The target was a GNAT family protein from Flavobacterium, or possibly one domain of it. Its binding site spanned several β-strands, a neighbouring helical surface and loops bearing aromatic side chains.

Target sequence: MCYPFLIIDKATNQVAGSTRYGYLNHASQKCEIGWTWYGKDFQRTGLNKACKYELLNFGFEKIQFNRIQFSADLENTRSQNAIEKLGAVKEGLFRNNYIDSEGKSKDDVYYSIILEEWENTKCEYFGEFV

Starting minibinder, 64 residues: MNYEAKSSEEASLESLDKGEEVIIESKGKKADRPGSPILYFLPEEEVKKILKEKLGIDLDEEDF

Predicted structure:
């Protein structure tokens, strides 16, 4: 199940990118946040962390997911570092978890935030948004 | 008839499952800072079209 969001930068009222809830599972009340793309002018502007905050807060507070996960390619240390700065907990390596555009199997590292952590994570990692 | 988008305070998982337009944005004075987003839940094909037209990002050529 896929729920896409268009991202608008509020200050400029410009289209900035997109993100989504993916792998949404109603039975287990979990999803992944990812599939995130930003226009060049919106990279490294703080927008990504703000977008993640809004989706985490809506997901835990309104939808009441039990688990929200993130993944990044094992070789993509930049994305892994960005996920860790959200307060997400590393859970493990999934070997050969997807095939890239060149047909090569790639490993993913998985992280998550769970419902009982959210209030502490919000205060510790997202205080500027509260 | 025009269909009004729901705010995040009114919206729920049922709103997303029904395909209702939902807007998620920050509240209060911090919401007007640089780097504050507005997130619009929209059909995937509409998001793809807008990203291509506005940012030159072609999601059909990206791995989904």
């Amino acid at each position: 199940m896929c729920y896409p969001f268009l991202i608008i930068d509020k200050a400029t009222n410009q289209v900035a990118g997109s993100t989504r809830y993916g792998y949404l599972n109603h039975a287990s009340q979990k999803c992944e946040i990812g599939w995130t793309w930003y226009g060049k002018d919106f990279q490294r502007t703080g927008l990504n962390k703000a977008c993640k905050y809004e989706l985490l807060n809506f997901g835990f507070e309104k939808i009441q997911f039990n688990r929200i996960q993130f993944s990044a390619d094992l070789e993509n240390t930049r994305s892994q570092n960005a996920i860790e700065k959200l307060g997400a907990v590393k859970e493990g390596l999934f070997r050969n978890n997807y095939i890239d555009s060149e047909g090569k199997s790639k490993d993913d590292v998985y992280y998550s935030i769970i419902l009982e952590e959210w209030e502490n994570t919000k205060c510790e990692y997202f205080g500027e948004f509260v | 008839m025009n269909y009004e988008a729901k705010s995040s305070e009114e919206a729920s998982l049922e709103s997303l499952d029904k395909g209702e337009e939902v807007i998620i944005e920050s509240k209060g004075k911090k919401a007007d800072r640089p780097g504050s987003p507005i997130l619009y839940f929209l059909p995937e094909e509409e998001v793809k079209k807008i990203l291509k037209e506005k940012l030159g990002i072609d999601l059909d050529e990206e791995d989904f």

The binder's second strand paired with the target strand containing Leu6 and Ile8. Its first helix lay near target Tyr3 and His26, its second helix covered target Val15, and its tail reached target Trp35 and Trp37. Nothing was measured in a laboratory: all structures and outcomes came from a prediction model. Each trial mutated the baseline, the best design so far, and its mutations were kept only if the result ranked better.

Trial 1 combined p.Asp17Met with p.Ile24Tyr and ranked far worse. In the binder's first helix, methionine still touched target His26 but lost aspartate's hydrogen bonds to it and to target Tyr3. In the first strand, tyrosine kept target Phe58 but gave up isoleucine's packing against target Phe5 and Glu54. Either loss could have been costly.

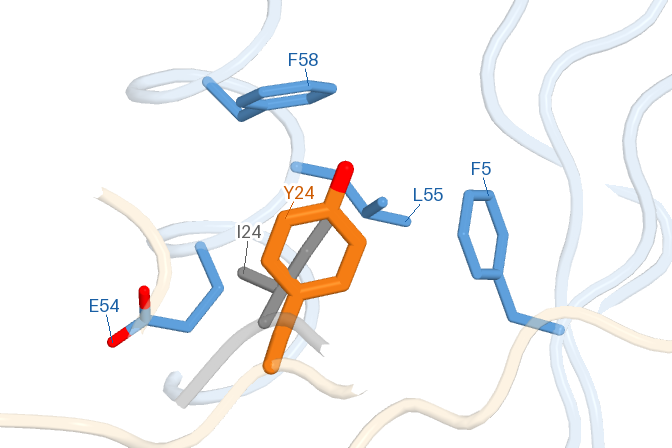
Mutation p.Ile24Tyr, with the old side chain gray, the new one orange, and target Phe5, Glu54, Leu55 and Phe58 blue. Here and below, any dashes link polar atoms that lie close in one sampled model; only those that persist from model to model count as bonds in the text.

In trial 2, p.Leu13Phe and p.Val47Ala made binding less likely, by the model. The new ring in the first helix reached target Gln29 and Phe65 but left Leu24, and binder Asp17 lost its hydrogen bond to target Tyr3, suggesting that the bulk shifted the helix. In the second helix, alanine reduced already faint contacts.

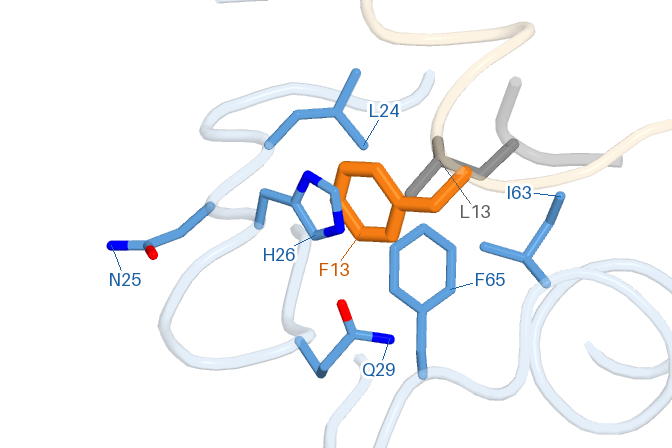
Mutation p.Leu13Phe among target Leu24, His26, Gln29, Ile63 and Phe65.

Trial 3, p.Ile24Arg with p.Glu62Val, ranked far worse. Arginine only grazed target Glu54 and abandoned target Phe5 and Phe58, whereas valine in the tail still rested on target Trp37. Together with trial 1, this suggested that binder position 24 suited a compact hydrophobic side chain.

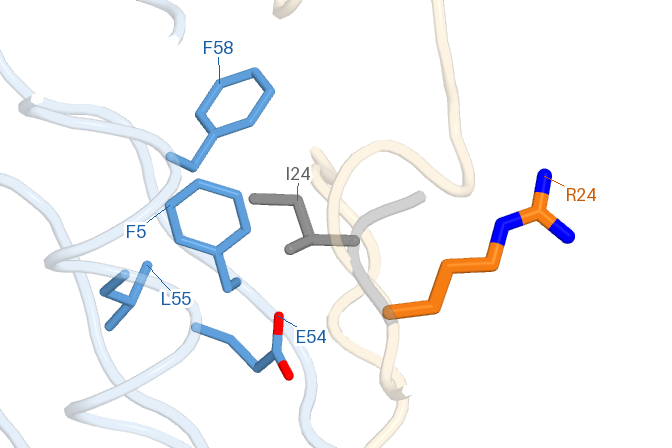
Mutation p.Ile24Arg beside target Phe5, Glu54, Leu55 and Phe58.

Trial 4 introduced p.Lys30Tyr and p.Pro37Ile, ranked better and became the baseline. The loop lysine had hydrogen-bonded to the backbone of target Glu128 and Val130; tyrosine instead lay against target Ala50 and Phe129 and bonded to target Glu54, replacing a bond from binder Ser26. In the second strand, isoleucine kept target Ala50 and Cys51 and exchanged Leu47 for Glu54. Both may have covered the target helix more snugly, though neither was tested alone.

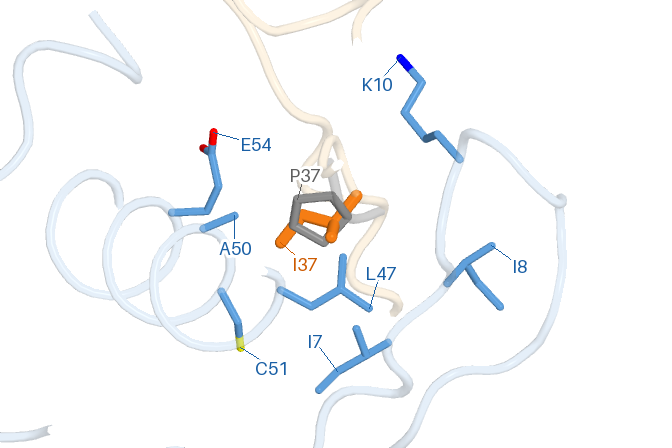
Mutation p.Pro37Ile facing target Leu47, Ala50, Cys51 and Glu54.

With p.Ser36Gln and p.Lys54Arg, trial 5 ranked worse. The loop glutamine preserved serine's backbone bond and packing with target Lys10, and arginine in the second helix stayed on target Val15. These unchanged contacts did not explain the decline.

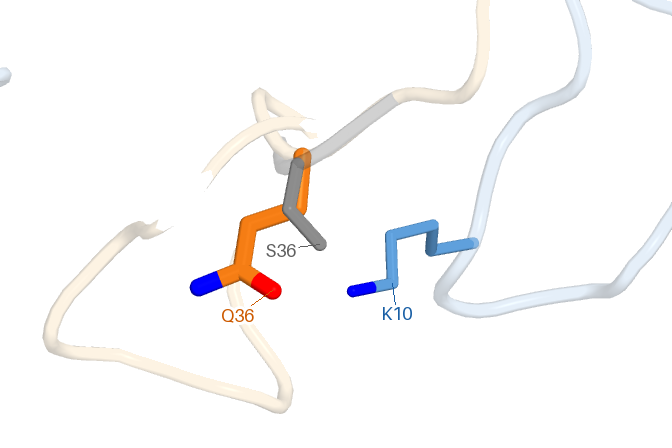
Mutation p.Ser36Gln next to target Lys10.

Trial 6 paired p.Ala31Phe with p.Phe64Met, and the model judged it less likely to bind. The new loop phenylalanine touched target Thr45 but lacked alanine's backbone bond to target Lys10. Its neighbour, binder Tyr30, lost target Glu54 and Phe129, so the ring may have rearranged the loop. At the tail's end, methionine lost even the light contact with target Trp35 and Trp37.

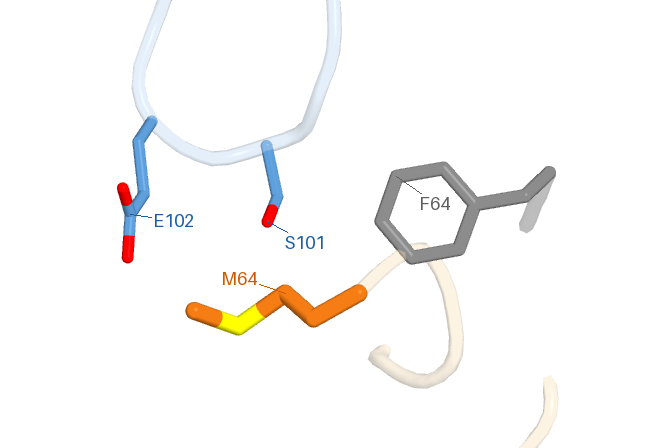
Mutation p.Phe64Met near target Ser101 and Glu102, with the old binder overlaid on the new pose.

Mutations p.Ser36Thr and p.Leu42Ala ranked worse in trial 7. Threonine met target Lys10 just as serine had. Alanine, just past the second strand, lost leucine's packing against target Leu6 and its backbone bond to target Pro4, making that truncation the likelier cause.

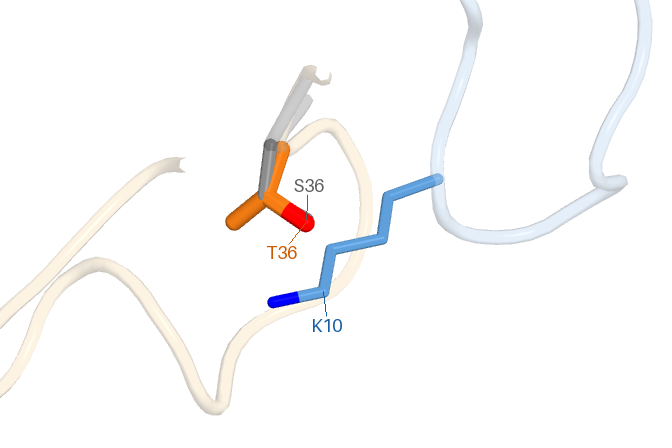
Mutation p.Ser36Thr beside target Lys10.

Trial 8 tested p.Leu16Phe with p.Ile37Val and ranked worse. In the first helix, phenylalanine kept target Tyr3 but traded Tyr21 for Phe5 and Phe58, while binder Asp17 stopped packing against target His26. The shorter valine touched target Leu47 in place of Cys51. Both mutations stayed hydrophobic, so shape was a plausible problem.

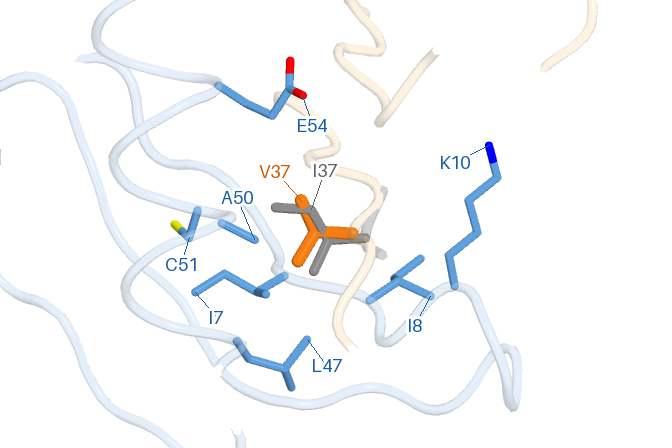
Mutation p.Ile37Val facing target Leu47, Ala50, Cys51 and Glu54.

Trial 9 repeated p.Leu16Phe, now with p.Phe64Tyr, and also ranked worse. The first helix changed as before, while the terminal tyrosine settled more firmly on target Trp35 and Trp37. The shared mutation was the natural suspect, though it was never isolated.

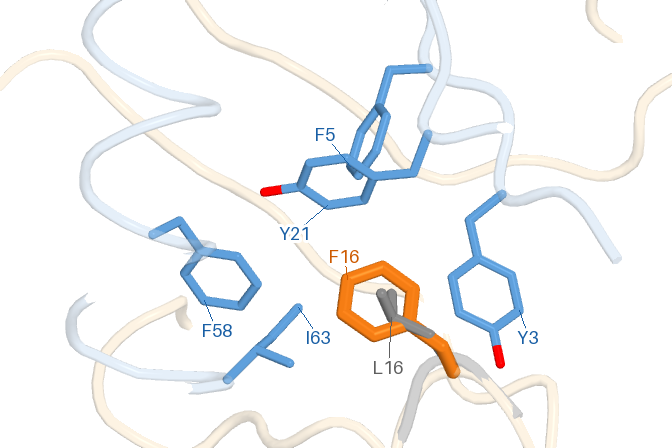
Mutation p.Leu16Phe among target Tyr3, Phe5, Tyr21, Phe58 and Ile63.

In trial 10, p.Ser36Ala and p.Glu62Ile made binding more likely, by the model, and both entered the baseline. The two positions kept their partners, target Lys10 and Trp37 respectively. Elsewhere, binder Ser26 gained a backbone bond to target Lys10, while binder Tyr30 lost its bond to target Glu54. Isoleucine may have suited the tryptophan ring better than charged glutamate did; any similar benefit from valine in trial 3 could have been masked by the accompanying arginine.

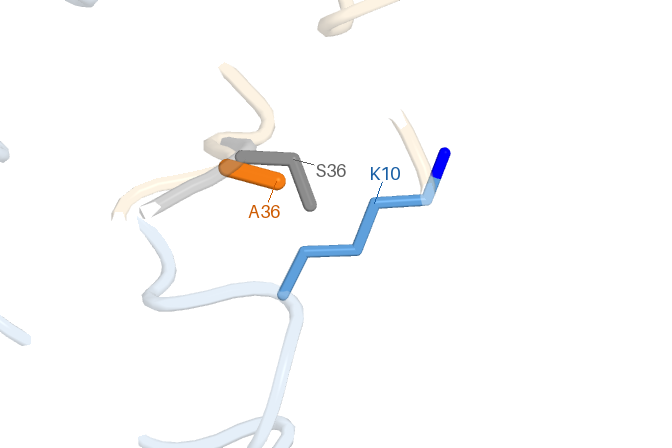
Mutation p.Ser36Ala next to target Lys10.

Trial 11 brought in p.Leu16Arg and p.Ile57Thr and ranked far worse. Arginine left target Tyr3 and Tyr21 and merely brushed Cys2 and Pro4. Threonine, in the loop after the second helix, lost isoleucine's contact with target Trp37. Polar replacements appeared poorly matched to these aromatic patches.

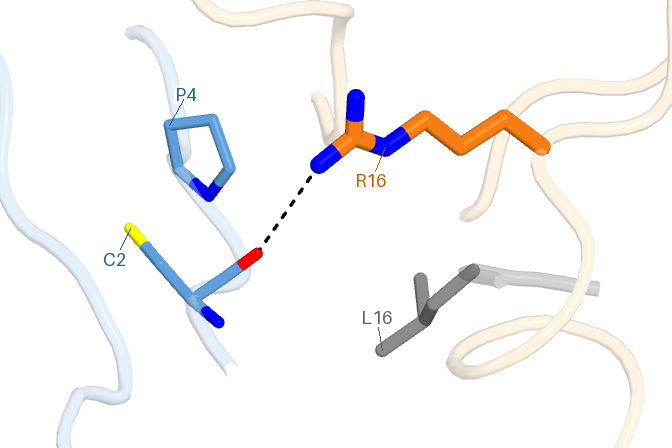
Mutation p.Leu16Arg near target Cys2 and Pro4, with the old binder overlaid on the new pose.

The model found trial 12, p.Ser26Tyr with p.Asp63Thr, far less likely to bind. The loop tyrosine retained the backbone bond to target Lys10 and added packing against target Glu54 and Phe129. However, threonine touched target Ser101 without aspartate's hydrogen bond, and binder Leu55 and Ile57 came off target Trp37. Losses around the tail may have outweighed the added packing.

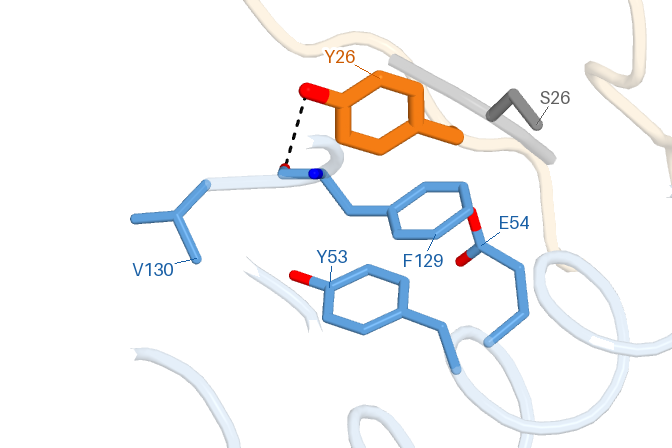
Mutation p.Ser26Tyr beside target Tyr53, Glu54, Phe129 and Val130.

Trial 13 combined p.Glu9Arg and p.Asp63Tyr and ranked worse. Arginine, in the binder's opening loop, lost the backbone bond to target Lys62, perhaps because like charges repelled. Tyrosine lost the bond to target Ser101 and scarcely reached target Trp35, again hinting that the small aspartate was useful there.

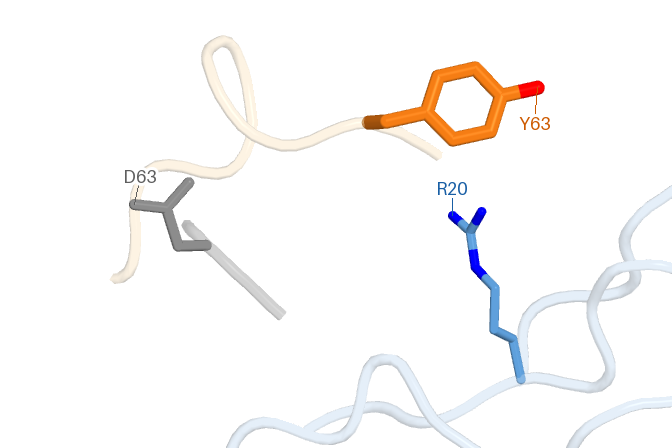
Mutation p.Asp63Tyr near target Arg20, with the old binder overlaid on the new pose.

The adjacent mutations p.Tyr40Leu and p.Phe41Val ranked far worse in trial 14. Leucine maintained the second strand's backbone pairing with target Leu6. Phenylalanine had spanned target Tyr3, Pro4 and Phe5, but valine reached only Phe5. Strand pairing alone therefore seemed insufficient without broad side-chain coverage.

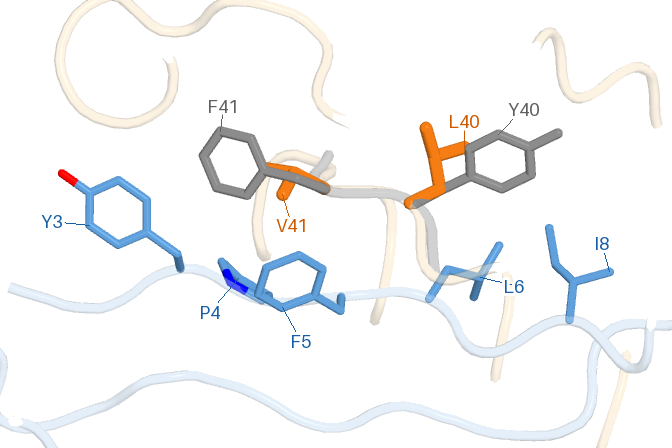
Mutations p.Tyr40Leu and p.Phe41Val along target Tyr3, Pro4, Phe5, Leu6 and Ile8.

Trial 15 carried p.Leu16Pro and p.Tyr40Met and was far less likely to bind, by the model. Methionine kept the strand pairing and added contact with target Ile8. Proline lost leucine's hold on target Tyr3 and Tyr21, and binder Ser8 and Ala11 slipped off target Phe58. Because proline cannot donate a backbone hydrogen bond, it may have distorted the first helix.

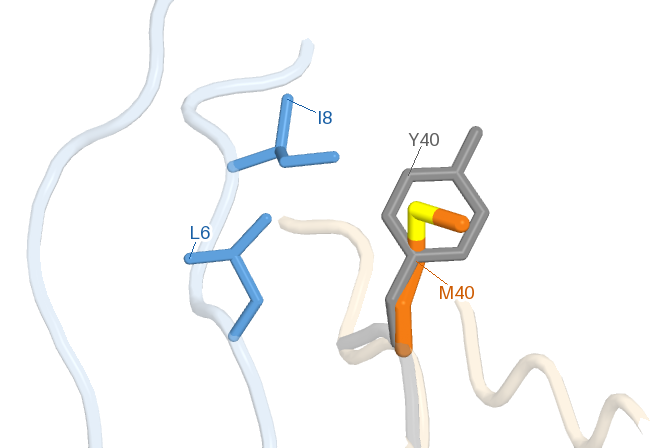
Mutation p.Tyr40Met beside target Leu6 and Ile8.

In trial 16, p.Glu25Gly and p.Phe64Ile ranked far worse. Glycine removed a salt bridge to target Lys10 and may have loosened the binder's first strand. The terminal isoleucine touched target Trp35 but missed Thr36, which phenylalanine also covered in this baseline.

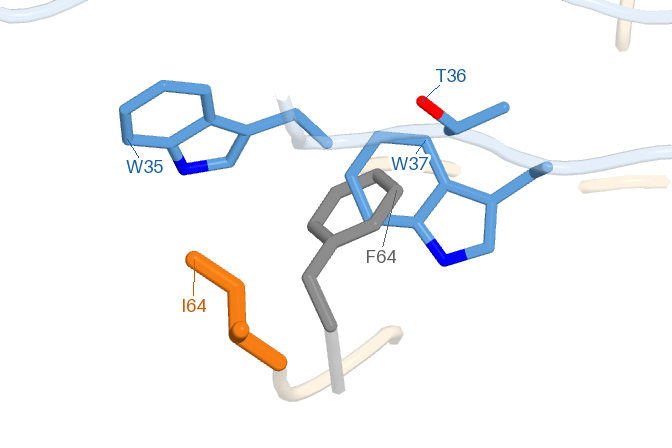
Mutation p.Phe64Ile against target Trp35, Thr36 and Trp37.

Trial 17, p.Met1Leu with p.Leu39Ile, ranked better and became the baseline. In the second strand, isoleucine kept target Phe5 and Leu55 and exchanged Ile7 for Cys51 and Glu54 on the target helix. Its β-branched shape, generally favorable in strands, may have helped. The N-terminal leucine made only glancing contacts where methionine had no lasting ones. Binder Glu9 also gained a salt bridge to target Lys62, and binder Tyr30 regained its bond to target Glu54, so no single change could be credited.

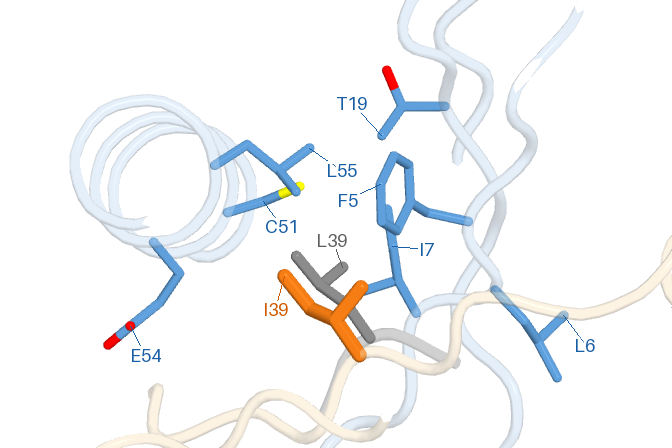
Mutation p.Leu39Ile among target Phe5, Ile7, Cys51, Glu54 and Leu55.

Trial 18 paired the reversal p.Ile39Leu with p.Ile50Glu and ranked worse. Leucine returned to target Ile7 at the expense of Cys51 and Glu54. In the second helix, glutamate kept target Leu6 but lost Val15. The result fitted a preference for isoleucine at binder position 39, but placing a charge on a hydrophobic patch could equally have explained it.

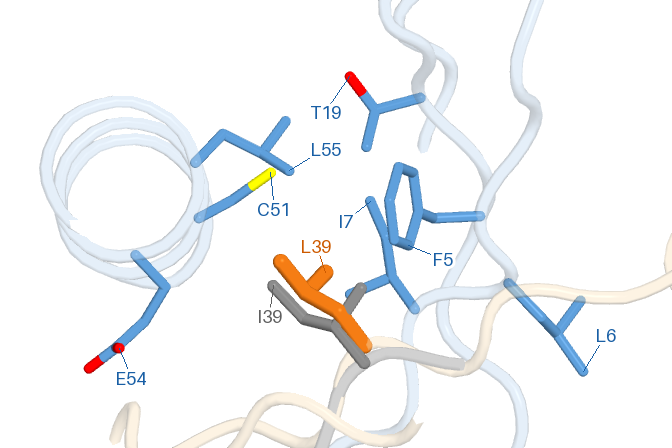
Mutation p.Ile39Leu among target Phe5, Ile7, Cys51, Glu54 and Leu55.

With p.Ser12Thr and p.Tyr30Ser, trial 19 was far less likely to bind, by the model. Threonine in the opening loop only skimmed target Ile63, as serine had. Removing the tyrosine erased its hydrogen bond to target Glu54 and its packing against target Phe129, probably the more damaging change.

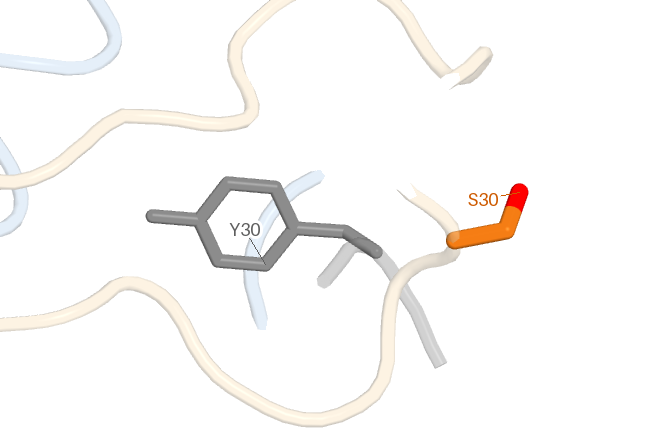
Mutation p.Tyr30Ser, with the old binder overlaid on the new pose and no target residue near enough to draw.

The best design came from trial 17 and ranked far better than the start, with a confidently predicted interface. It carried p.Met1Leu, p.Lys30Tyr, p.Ser36Ala, p.Pro37Ile, p.Leu39Ile and p.Glu62Ile.

Final sequence: LNYEAKSSEEASLESLDKGEEVIIESKGKYADRPGAIIIYFLPEEEVKKILKEKLGIDLDEIDF

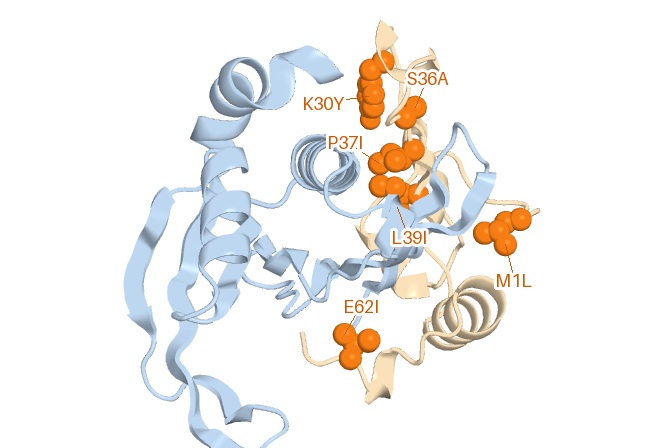
The final complex, with the target pale blue, the binder pale orange and side chains that differ from the start as orange spheres.

Overall, the predictions favored a binder strand paired with target Leu6 and Ile8, presenting binder Ile37 and Ile39 to the target helix and the broad ring of binder Phe41 to target Tyr3, Pro4 and Phe5. Beside it, they favored tyrosine at binder position 30, able both to pack and to hydrogen-bond, and a small alanine at 36. Aliphatic binder residues covered the flanks: Leu13, Leu16 and Ile24 on one side, Leu42 and Ile50 over target Leu6, and Ile57 and Ile62 on target Trp37, with binder Phe64 on target Trp35. Acidic binder residues at 9, 17, 25 and 63 were also preferred over the replacements tried.

The predictions disfavored charge or extra bulk at binder positions 16 and 24, proline in the first helix, glycine in the first strand, and smaller side chains at 30, 41 and 42. Because mutations came in pairs, each of these preferences remained an inference.